Biochemist: Which surface of the target, a DUF1795 domain-containing protein from Nocardioidaceae, does this 69-residue minibinder cover?

The target sequence: MTTSGTPSLSLAVPRRWATFDDPAPGVALVSRAPTPTPSGFTPELTLRTGPVDAPTLADWRREAMAALALQLDDLEVEDTDEVDLDGEPVGYARFSHLIGGIDVVCDQWAWLRGGIGVTLTGTVARVDYADYADLFEDVAATVRTGGGVSARAPGSAPPAGARW

The starting binder: MEIIKTKNGELEVVEVEVDDDSSPEENMLGLYVSLYLPAQPDIVNEESFKKIYKEGIEKGKKFIEELKK

Folding the sequences together gives this model.
Amino acid sequence: MTTSGTPSLSLAVPRRWATFDDPAPGVALVSRAPTPTPSGFTPELTLRTGPVDAPTLADWRREAMAALALQLDDLEVEDTDEVDLDGEPVGYARFSHLIGGIDVVCDQWAWLRGGIGVTLTGTVARVDYADYADLFEDVAATVRTGGGVSARAPGSAPPAGARW
Amino acid sequence: MEIIKTKNGELEVVEVEVDDDSSPEENMLGLYVSLYLPAQPDIVNEESFKKIYKEGIEKGKKFIEELKK
């Protein structure tokens, strides 16, 4: 059995959403609902990947949330947890902030494997959160990290200080 | 094409590549862009997405350059 190529991951995204593949370094996927809600905000899923220098999942997520607090308007962390998804420890956070005056809520899940971090973020207007929270959780449950490959590809030493 | 049915609709499995060689500056830029895009109401197709992504990259580079000072 021969395997080759880059490490990969997979997830399942809503079929009716518009999905944009690999739009930026470290942004693996963006998927946007087909229509905005009556709030005027369009629900969005964002998948990011990249090297992580922090020694543990908990350290990584604490540092990442502190960095987000410096960048986002009116950030409030509503919940944090570490959950087990399909036998894998996953960092979870729900936080809110303002986008163009709209109060939005984000559900975020984070996986750390082999020095590579993956985050999935679902963003929606607060008034719609109850309608989308289960969908975001369903998508998070489909994320598969490293299932088809056994080792990270060789490369240079990772740069220090990835914070996300 | 693999479809997963849920009570919240049908999900379609996609595979994406993990990029494990991004520099810290590239990762910061990607973070900036990932926070910029949801704020943009004019993303309605691939063309507007690419245009607005390019704007986010330009603004992100300026933001990062100001942090260096």
């Amino acid at each position: 059995m021969t395997t080759s190529g880059t490490p990969s991951l997979s997830l399942a995204v809503p079929r009716r959403w518009a999905t944009f593949d690999d739009p930026a370094p470290g942004v693996a996927l963006v998927s946007r609902a087909p229509t905005p809600t009556p709030s005027g905000f369009t629900p969005e899923l964002t998948l990011r990947t990249g090297p992580v220098d922090a020694p543990t999942l908990a350290d990584w997520r604490r540092e990442a949330m502190a960095a987000l607090a410096l960048q986002l308007d009116d950030l409030e962390v509503e919940d944090t947890d570490e959950v087990d998804l399909d036998g894998e420890p996953v960092g979870y956070a729900r936080f809110s902030h303002l986008i163009g005056g709209i109060d939005v809520v984000c559900d975020q899940w984070a996986w750390l494997r082999g020095g590579i971090g993956v985050t999935l973020t679902g963003t929606v207007a607060r008034v719609d959160y109850a309608d989308y929270a289960d969908l975001f959780e369903d998508v998070a449950a489909t994320v598969r990290t490293g299932g088809g490959v056994s080792a990270r590809a060789p490369g240079s030493a990772p740069p220090a200080g990835a914070r996300w | 094409m693999e479809i997963i049915k849920t009570k919240n609709g049908e999900l379609e499995v996609v595979e994406v590549e993990v990029d494990d060689d991004s520099s810290p500056e590239e990762n910061m830029l990607g973070l900036y862009v990932s926070l910029y895009l949801p704020a943009q109401p004019d993303i309605v197709n691939e063309e507007s997405f690419k245009k607005i992504y390019k704007e986010g990259i330009e603004k992100g580079k300026k933001f990062i350059e100001e942090l260096k000072k």

Structural biologist: A binder strand pairs with the target's strand around Leu11 and Val13. The binder's first helix lies across the sheet bearing target Glu44 and Arg48, and its second covers target Phe20 and Pro23. All structures and outcomes here are computed predictions, not measurements.

Biochemist: With glutamine in place of Asn27, is it a better binder than the start?

Structural biologist: Yes, far better by prediction, and it becomes the baseline for further substitutions. Asparagine, in the first helix, hydrogen-bonds through its backbone to target Arg48. Glutamine keeps that and adds side-chain hydrogen bonds to target Arg48, Trp164 and the Thr49 backbone. Its extra methylene probably brings the amide within reach.

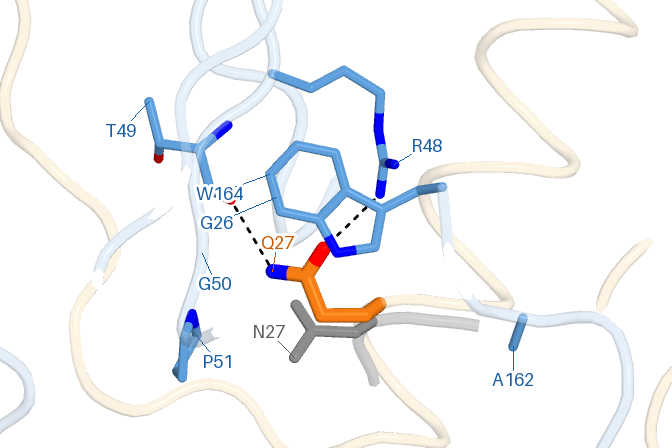
Glutamine (orange) in place of Asn27 (gray), with target Arg48, Thr49 and Trp164 (blue). In every panel, a dashed line is a polar contact in that particular model; the text follows the consensus of the predictions, so the two can differ.

Biochemist: What is the effect of alanine in place of Asp20?

Structural biologist: Predicted to be neutral, so the baseline stays. This loop aspartate only grazes target Pro51, Ile116 and Arg152, and alanine is similarly peripheral, so the carboxylate seems dispensable.

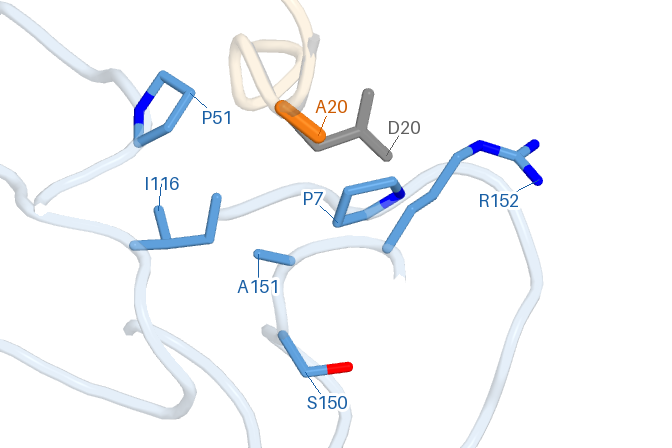
Alanine in place of Asp20, with target Pro51, Ile116 and Arg152.

Biochemist: Does serine in place of Gln27 weaken binding?

Structural biologist: Yes, predicted binding is far weaker. Serine retains the backbone bond to target Arg48 and contact with Trp164, but loses glutamine's side-chain hydrogen bonds. Polarity without reach appears insufficient.

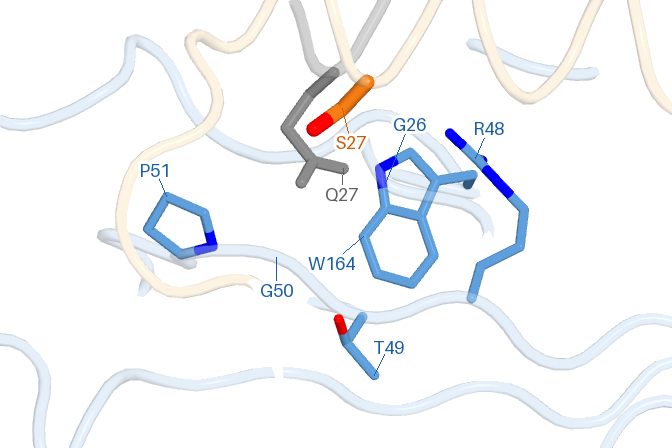
Serine in place of Gln27, with target Arg48, Thr49 and Trp164.

Biochemist: Is the binder better with tryptophan in place of Glu12 and tyrosines in place of Gly30 and Pro38?

Structural biologist: No, it is predicted to be far poorer. In the baseline, Glu12 pairs backbones with target Val13, Gly30 lies near target Val27, and Pro38 rests against target Phe41, Glu44 and Ile99. The larger rings might crowd the interface, but the variant cannot be placed reliably, and no single substitution can be blamed.

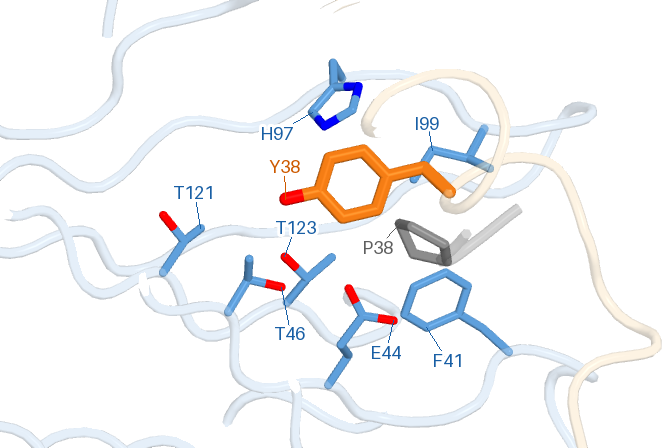
Tyrosine in place of Pro38, with target Phe41, Glu44 and Ile99.

Biochemist: Characterise the effect of tryptophan in place of Val18.

Structural biologist: Unfavourable: modelled binding suffers. This loop valine nestles against target Pro7, Leu9 and Ile116. Tryptophan keeps those, reaches target Val118 and Thr145, and hydrogen-bonds to the Pro7 backbone, so the contacts do not explain the decline.

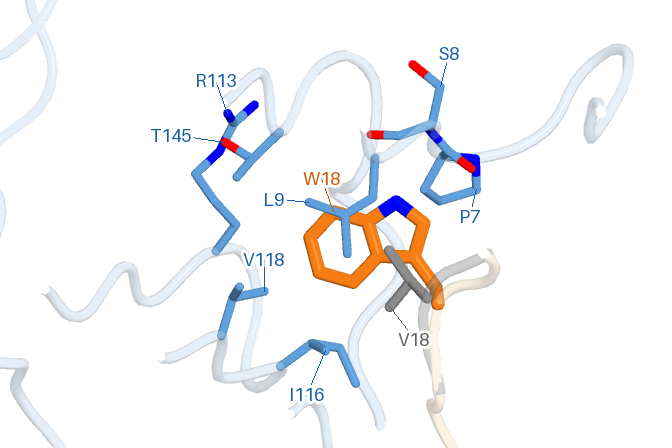
Tryptophan in place of Val18, with target Pro7, Leu9 and Ile116.

Biochemist: Is the binder weaker with asparagine in place of Asp19?

Structural biologist: Yes, it is predicted weaker. This loop position keeps its backbone bond to target Thr49, but trades a side-chain bond to the target's Gly26 backbone for backbone pairing with Gly50. The carboxylate may anchor the loop better than an amide.

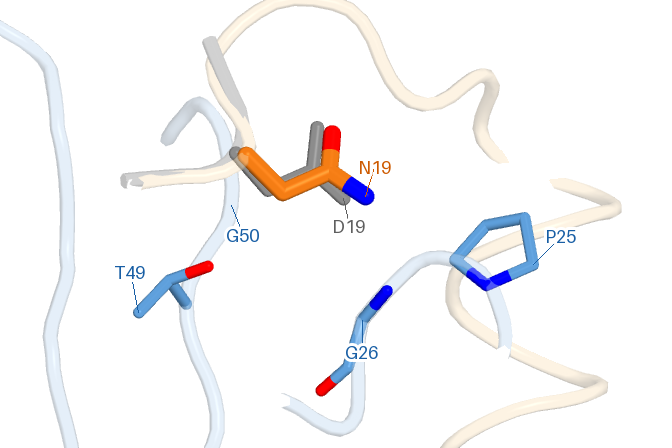
Asparagine in place of Asp19, with target Gly26, Thr49 and Gly50.

Biochemist: Does phenylalanine in place of Gln27 beat the baseline?

Structural biologist: No, it is computed to be far poorer. The ring meets target Arg48, Val52 and Trp60, among others, but cannot make the amide's hydrogen bonds, and the binder shifts position. Hydrophobic bulk seems a poor exchange here.

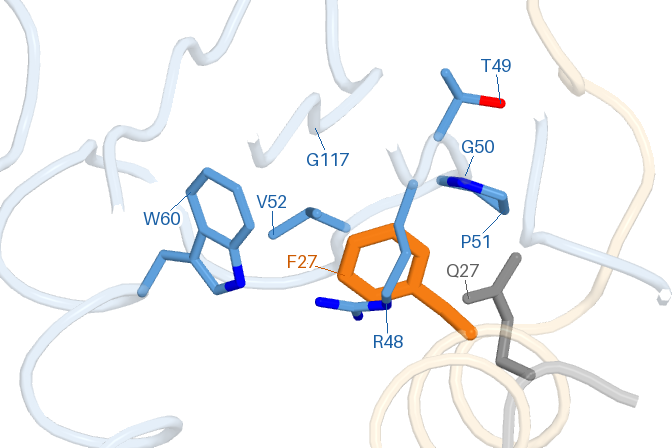
Phenylalanine in place of Gln27, with target Arg48, Val52 and Trp60.

Biochemist: What comes of a step with tyrosine in place of Ser22, glutamate in place of Gly30 and methionine in place of Leu35?

Structural biologist: Predicted binding suffers greatly. Loop position 22 and helix position 30 make only glancing contact before and after, while methionine loosens leucine's packing against target Leu72. Binder Gln27 also loses its bonds to target Arg48, which may contribute, though the substitutions' effects cannot be separated.

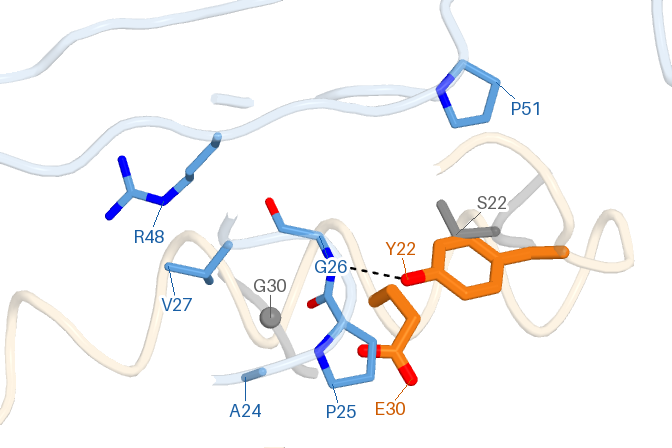
Tyrosine and glutamate in place of Ser22 and Gly30, with target Pro25, Gly26 and Arg48.

Biochemist: Is binding weaker with glutamate in place of Ile43, tryptophan in place of Phe49 and leucine in place of Tyr53?

Structural biologist: Not weaker, just equivalent in the prediction, so none is kept. Loop position 43 loses contact with target Arg32. In the second helix, tryptophan adds target Val30 to Phe20 and Pro23, while leucine still touches Pro23 but loses tyrosine's hydrogen bond to its backbone. Gains and losses may cancel.

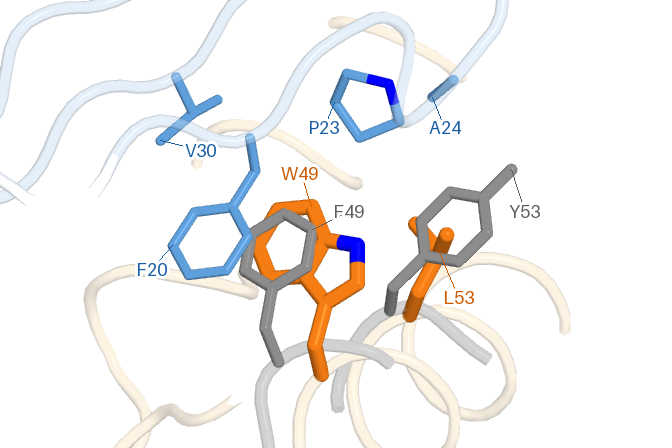
Tryptophan and leucine in place of Phe49 and Tyr53, with target Phe20, Pro23 and Val30.

Biochemist: Does lysine in place of Pro24 make a better binder?

Structural biologist: No, they are predicted to be on par. This first-helix position exchanges packing against target Pro158 and Pro159 for a salt bridge to Asp53. Binder Gln27 loses its side-chain hydrogen bonds, perhaps offsetting the new charge pair.

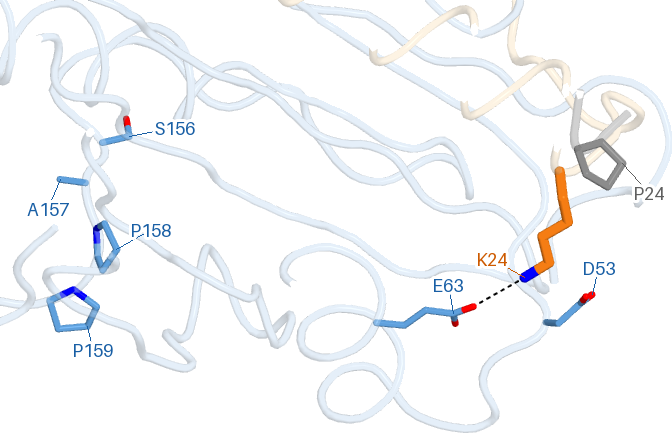
Lysine in place of Pro24, with target Asp53, Pro158 and Pro159.

Biochemist: How does threonine in place of Asn45 affect binding?

Structural biologist: Unfavourably, according to the model. Either residue only brushes target Phe20, so direct contacts offer no explanation. A beta-branched side chain might suit this binder loop less well.

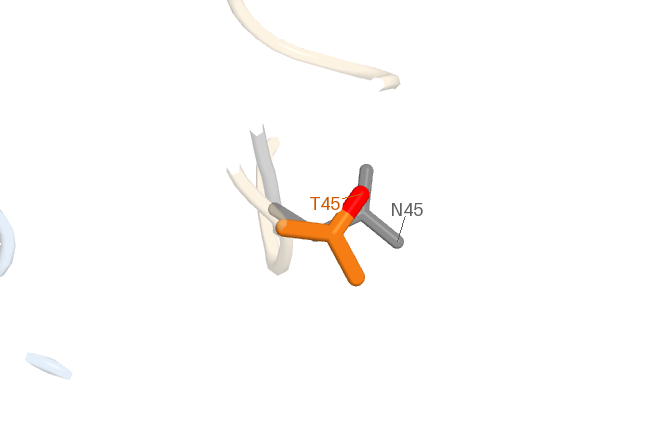
Threonine in place of Asn45, with no target residue near enough to draw.

Biochemist: Does glutamine in place of Leu31 make a weaker binder?

Structural biologist: No, predicted binding is equivalent, and leucine stays. From the first helix, it skims target Arg48, Leu68 and Gln71. Glutamine hydrogen-bonds to Arg48 and Gln71, but that may only repay the cost of taking its amide out of water.

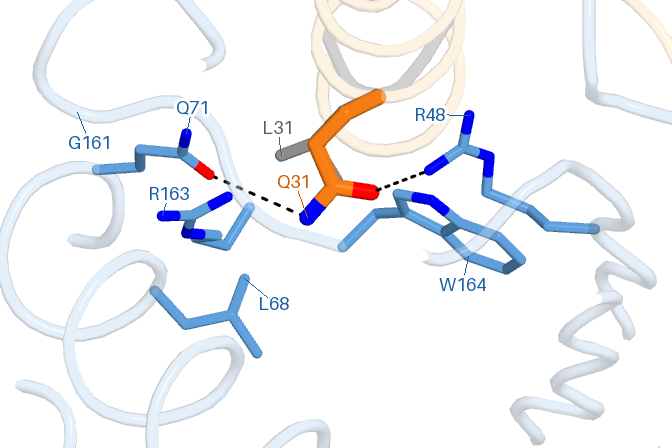
Glutamine in place of Leu31, with target Arg48, Leu68 and Gln71.

Biochemist: Is the version with glutamine in place of Pro38 better than the baseline?

Structural biologist: Yes, it is predicted to bind better and becomes the baseline. Glutamine preserves this first-helix position's packing against target Phe41, Glu44 and Ile99 and adds a hydrogen bond to Glu44. Unlike proline, it offers that carboxylate a donor, which plausibly explains the gain.

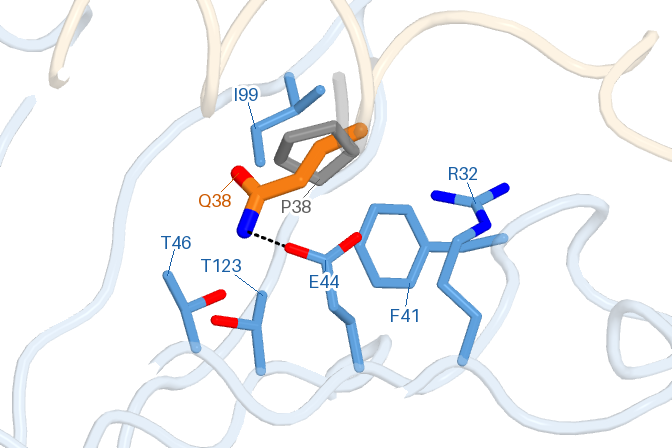
Glutamine in place of Pro38, with target Phe41, Glu44 and Ile99.

Biochemist: Characterise a step with glutamine in place of Tyr32, proline in place of Asp42 and leucine in place of Tyr53.

Structural biologist: Favourable: predicted binding improves, and all three enter the baseline. Neither Tyr32 nor Asp42 has a consistent target contact. Now Gln32, in the first helix, hydrogen-bonds to target Gln71, and Pro42 lays its ring against the target loop of Pro34, Thr35 and Pro36. Leu53 gives up the hydrogen bond to target Pro23 but still touches it. The new contacts may outweigh that loss, though the credit belongs to the combination.

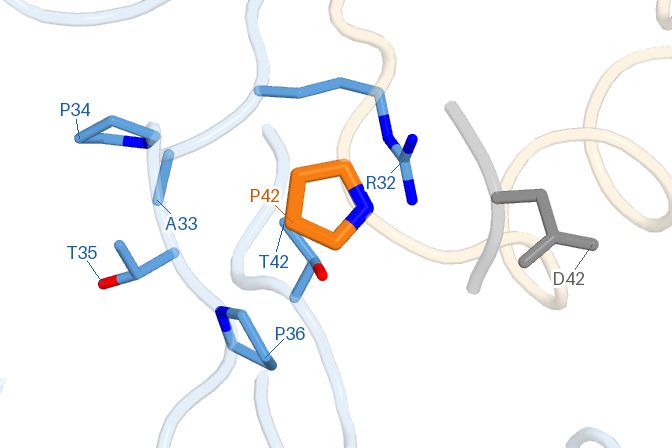
Proline in place of Asp42, with the old binder overlaid on the new pose beside target Pro34, Thr35 and Pro36.

Biochemist: Does lysine in place of Glu17 weaken binding?

Structural biologist: It is modelled as equivalent, so glutamate stays. Both make only marginal contact with target Ala28 and Thr49, suggesting that charge matters little at this loop position.

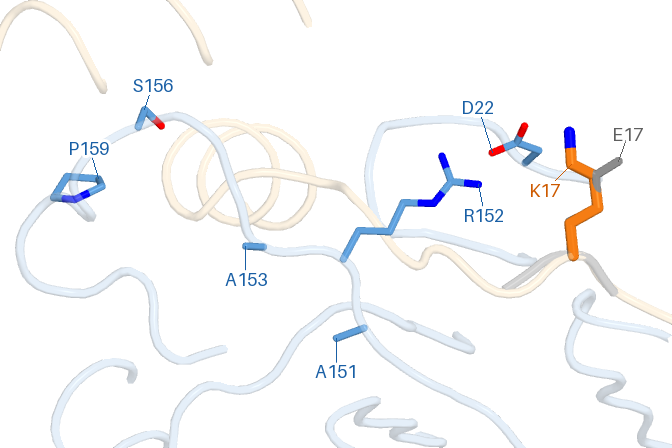
Lysine in place of Glu17, with target Asp22 and Arg152.

Biochemist: Is the binder better with alanine in place of Val16?

Structural biologist: No, the two are computed to be on par, and valine stays. Alanine loses this loop position's packing against target Ala28, Leu29 and Leu47 but keeps its contact and backbone pairing with Leu9. Binder Val14 now meets target Leu29, possibly compensating.

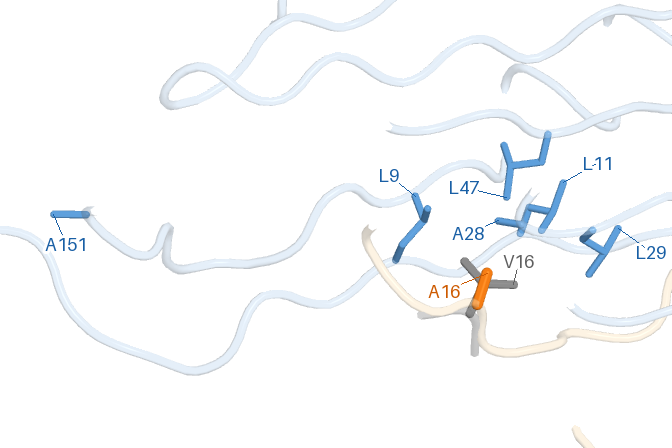
Alanine in place of Val16, with target Leu9, Ala28, Leu29 and Leu47.

Biochemist: What is the joint effect of lysine in place of Glu17, glutamine in place of Leu31 and valine in place of Ser34?

Structural biologist: Neutral: expected binding is about the same, and the baseline stands. Lys17 gains a salt bridge to target Asp22, and Val34 packs against target Val27 and Thr46, where serine makes little contact. Gln31 trades packing against target Leu68 and Gln71 for a hydrogen bond to Arg48. The new contacts bring no evident net benefit.

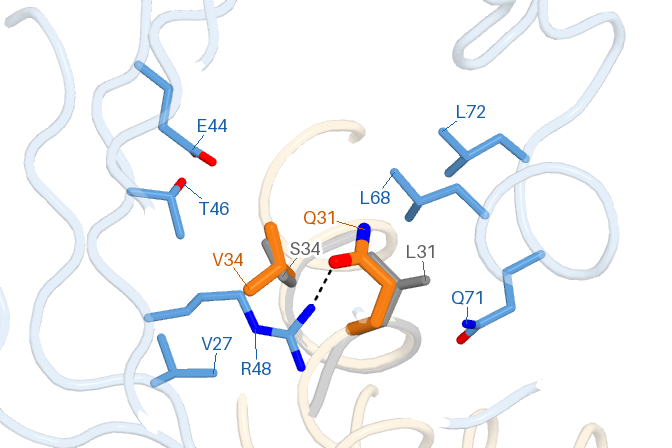
Glutamine and valine in place of Leu31 and Ser34, with target Val27, Thr46, Arg48 and Gln71.

Biochemist: On this baseline, does lysine in place of Pro24 weaken binding?

Structural biologist: Not weaker, just equivalent by prediction, so proline stays. Here it has no stable target contact, while lysine again pairs with target Asp53. Binder Gln27 again loses side-chain bonds to target Arg48 and Thr49, suggesting that the two arrangements compete.

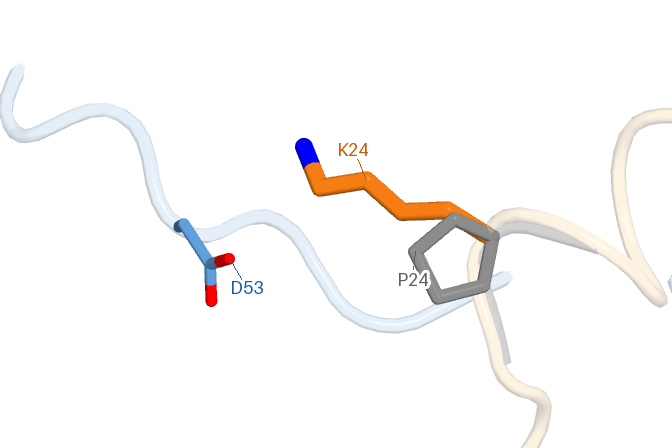
Lysine in place of Pro24, with target Asp53.

Biochemist: Does tyrosine in place of Gln38 give a better binder?

Structural biologist: No, a far poorer one is predicted. Tyrosine touches target Glu44, Ile99 and Thr123, but loses the Glu44 hydrogen bond and the Phe41 contact. Proline lacks that bond too, so the large drop may also reflect a poorly fitting aromatic ring.

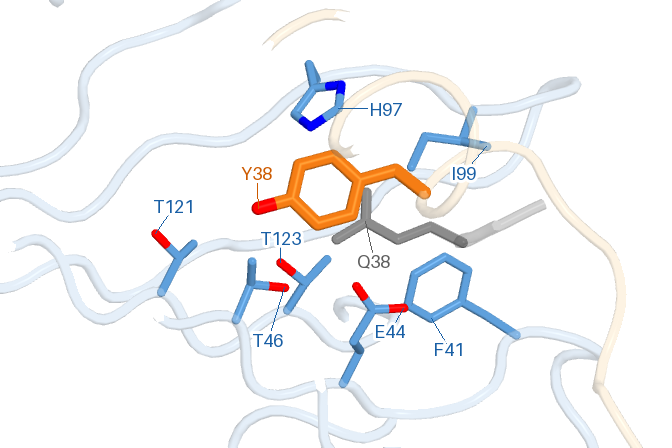
Tyrosine in place of Gln38, with target Phe41, Glu44, Ile99 and Thr123.

Biochemist: Which design is best overall?

Structural biologist: The one with glutamines in place of Asn27, Tyr32 and Pro38, proline in place of Asp42 and leucine in place of Tyr53. It is predicted to bind far better than the start.

Its sequence: MEIIKTKNGELEVVEVEVDDDSSPEEQMLGLQVSLYLQAQPPIVNEESFKKILKEGIEKGKKFIEELKK

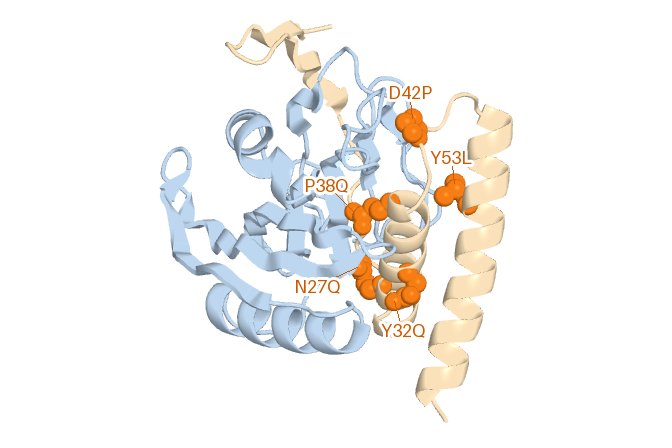
The whole final complex, with the target pale blue, the binder pale orange and the substituted side chains as orange spheres.

Biochemist: What does this target want from a binder?

Structural biologist: The predictions favour glutamine at binder position 27, reaching target Arg48 and Thr49, and at 38, bonding to target Glu44 beside Phe41 and Ile99. They favour binder Gln32, Pro42 and Leu53 as a set, and prefer binder Val18, Asp19 and Asn45 to the alternatives tried. The best design also retains the strand pairing, with binder Leu11 against target Val13 and Val139, and keeps binder Phe49 over target Phe20 and Pro23, though no step isolates those side chains.

They disfavour serine or phenylalanine at binder position 27, tyrosine at 38 and tryptophan at 18, while positions 16, 17, 20, 24 and 31 tolerate the substitutions tried. On this surface, predicted binding benefits from polar side chains that reach their partners while preserving the surrounding packing, and extra bulk or extra contacts alone are no guarantee of a gain.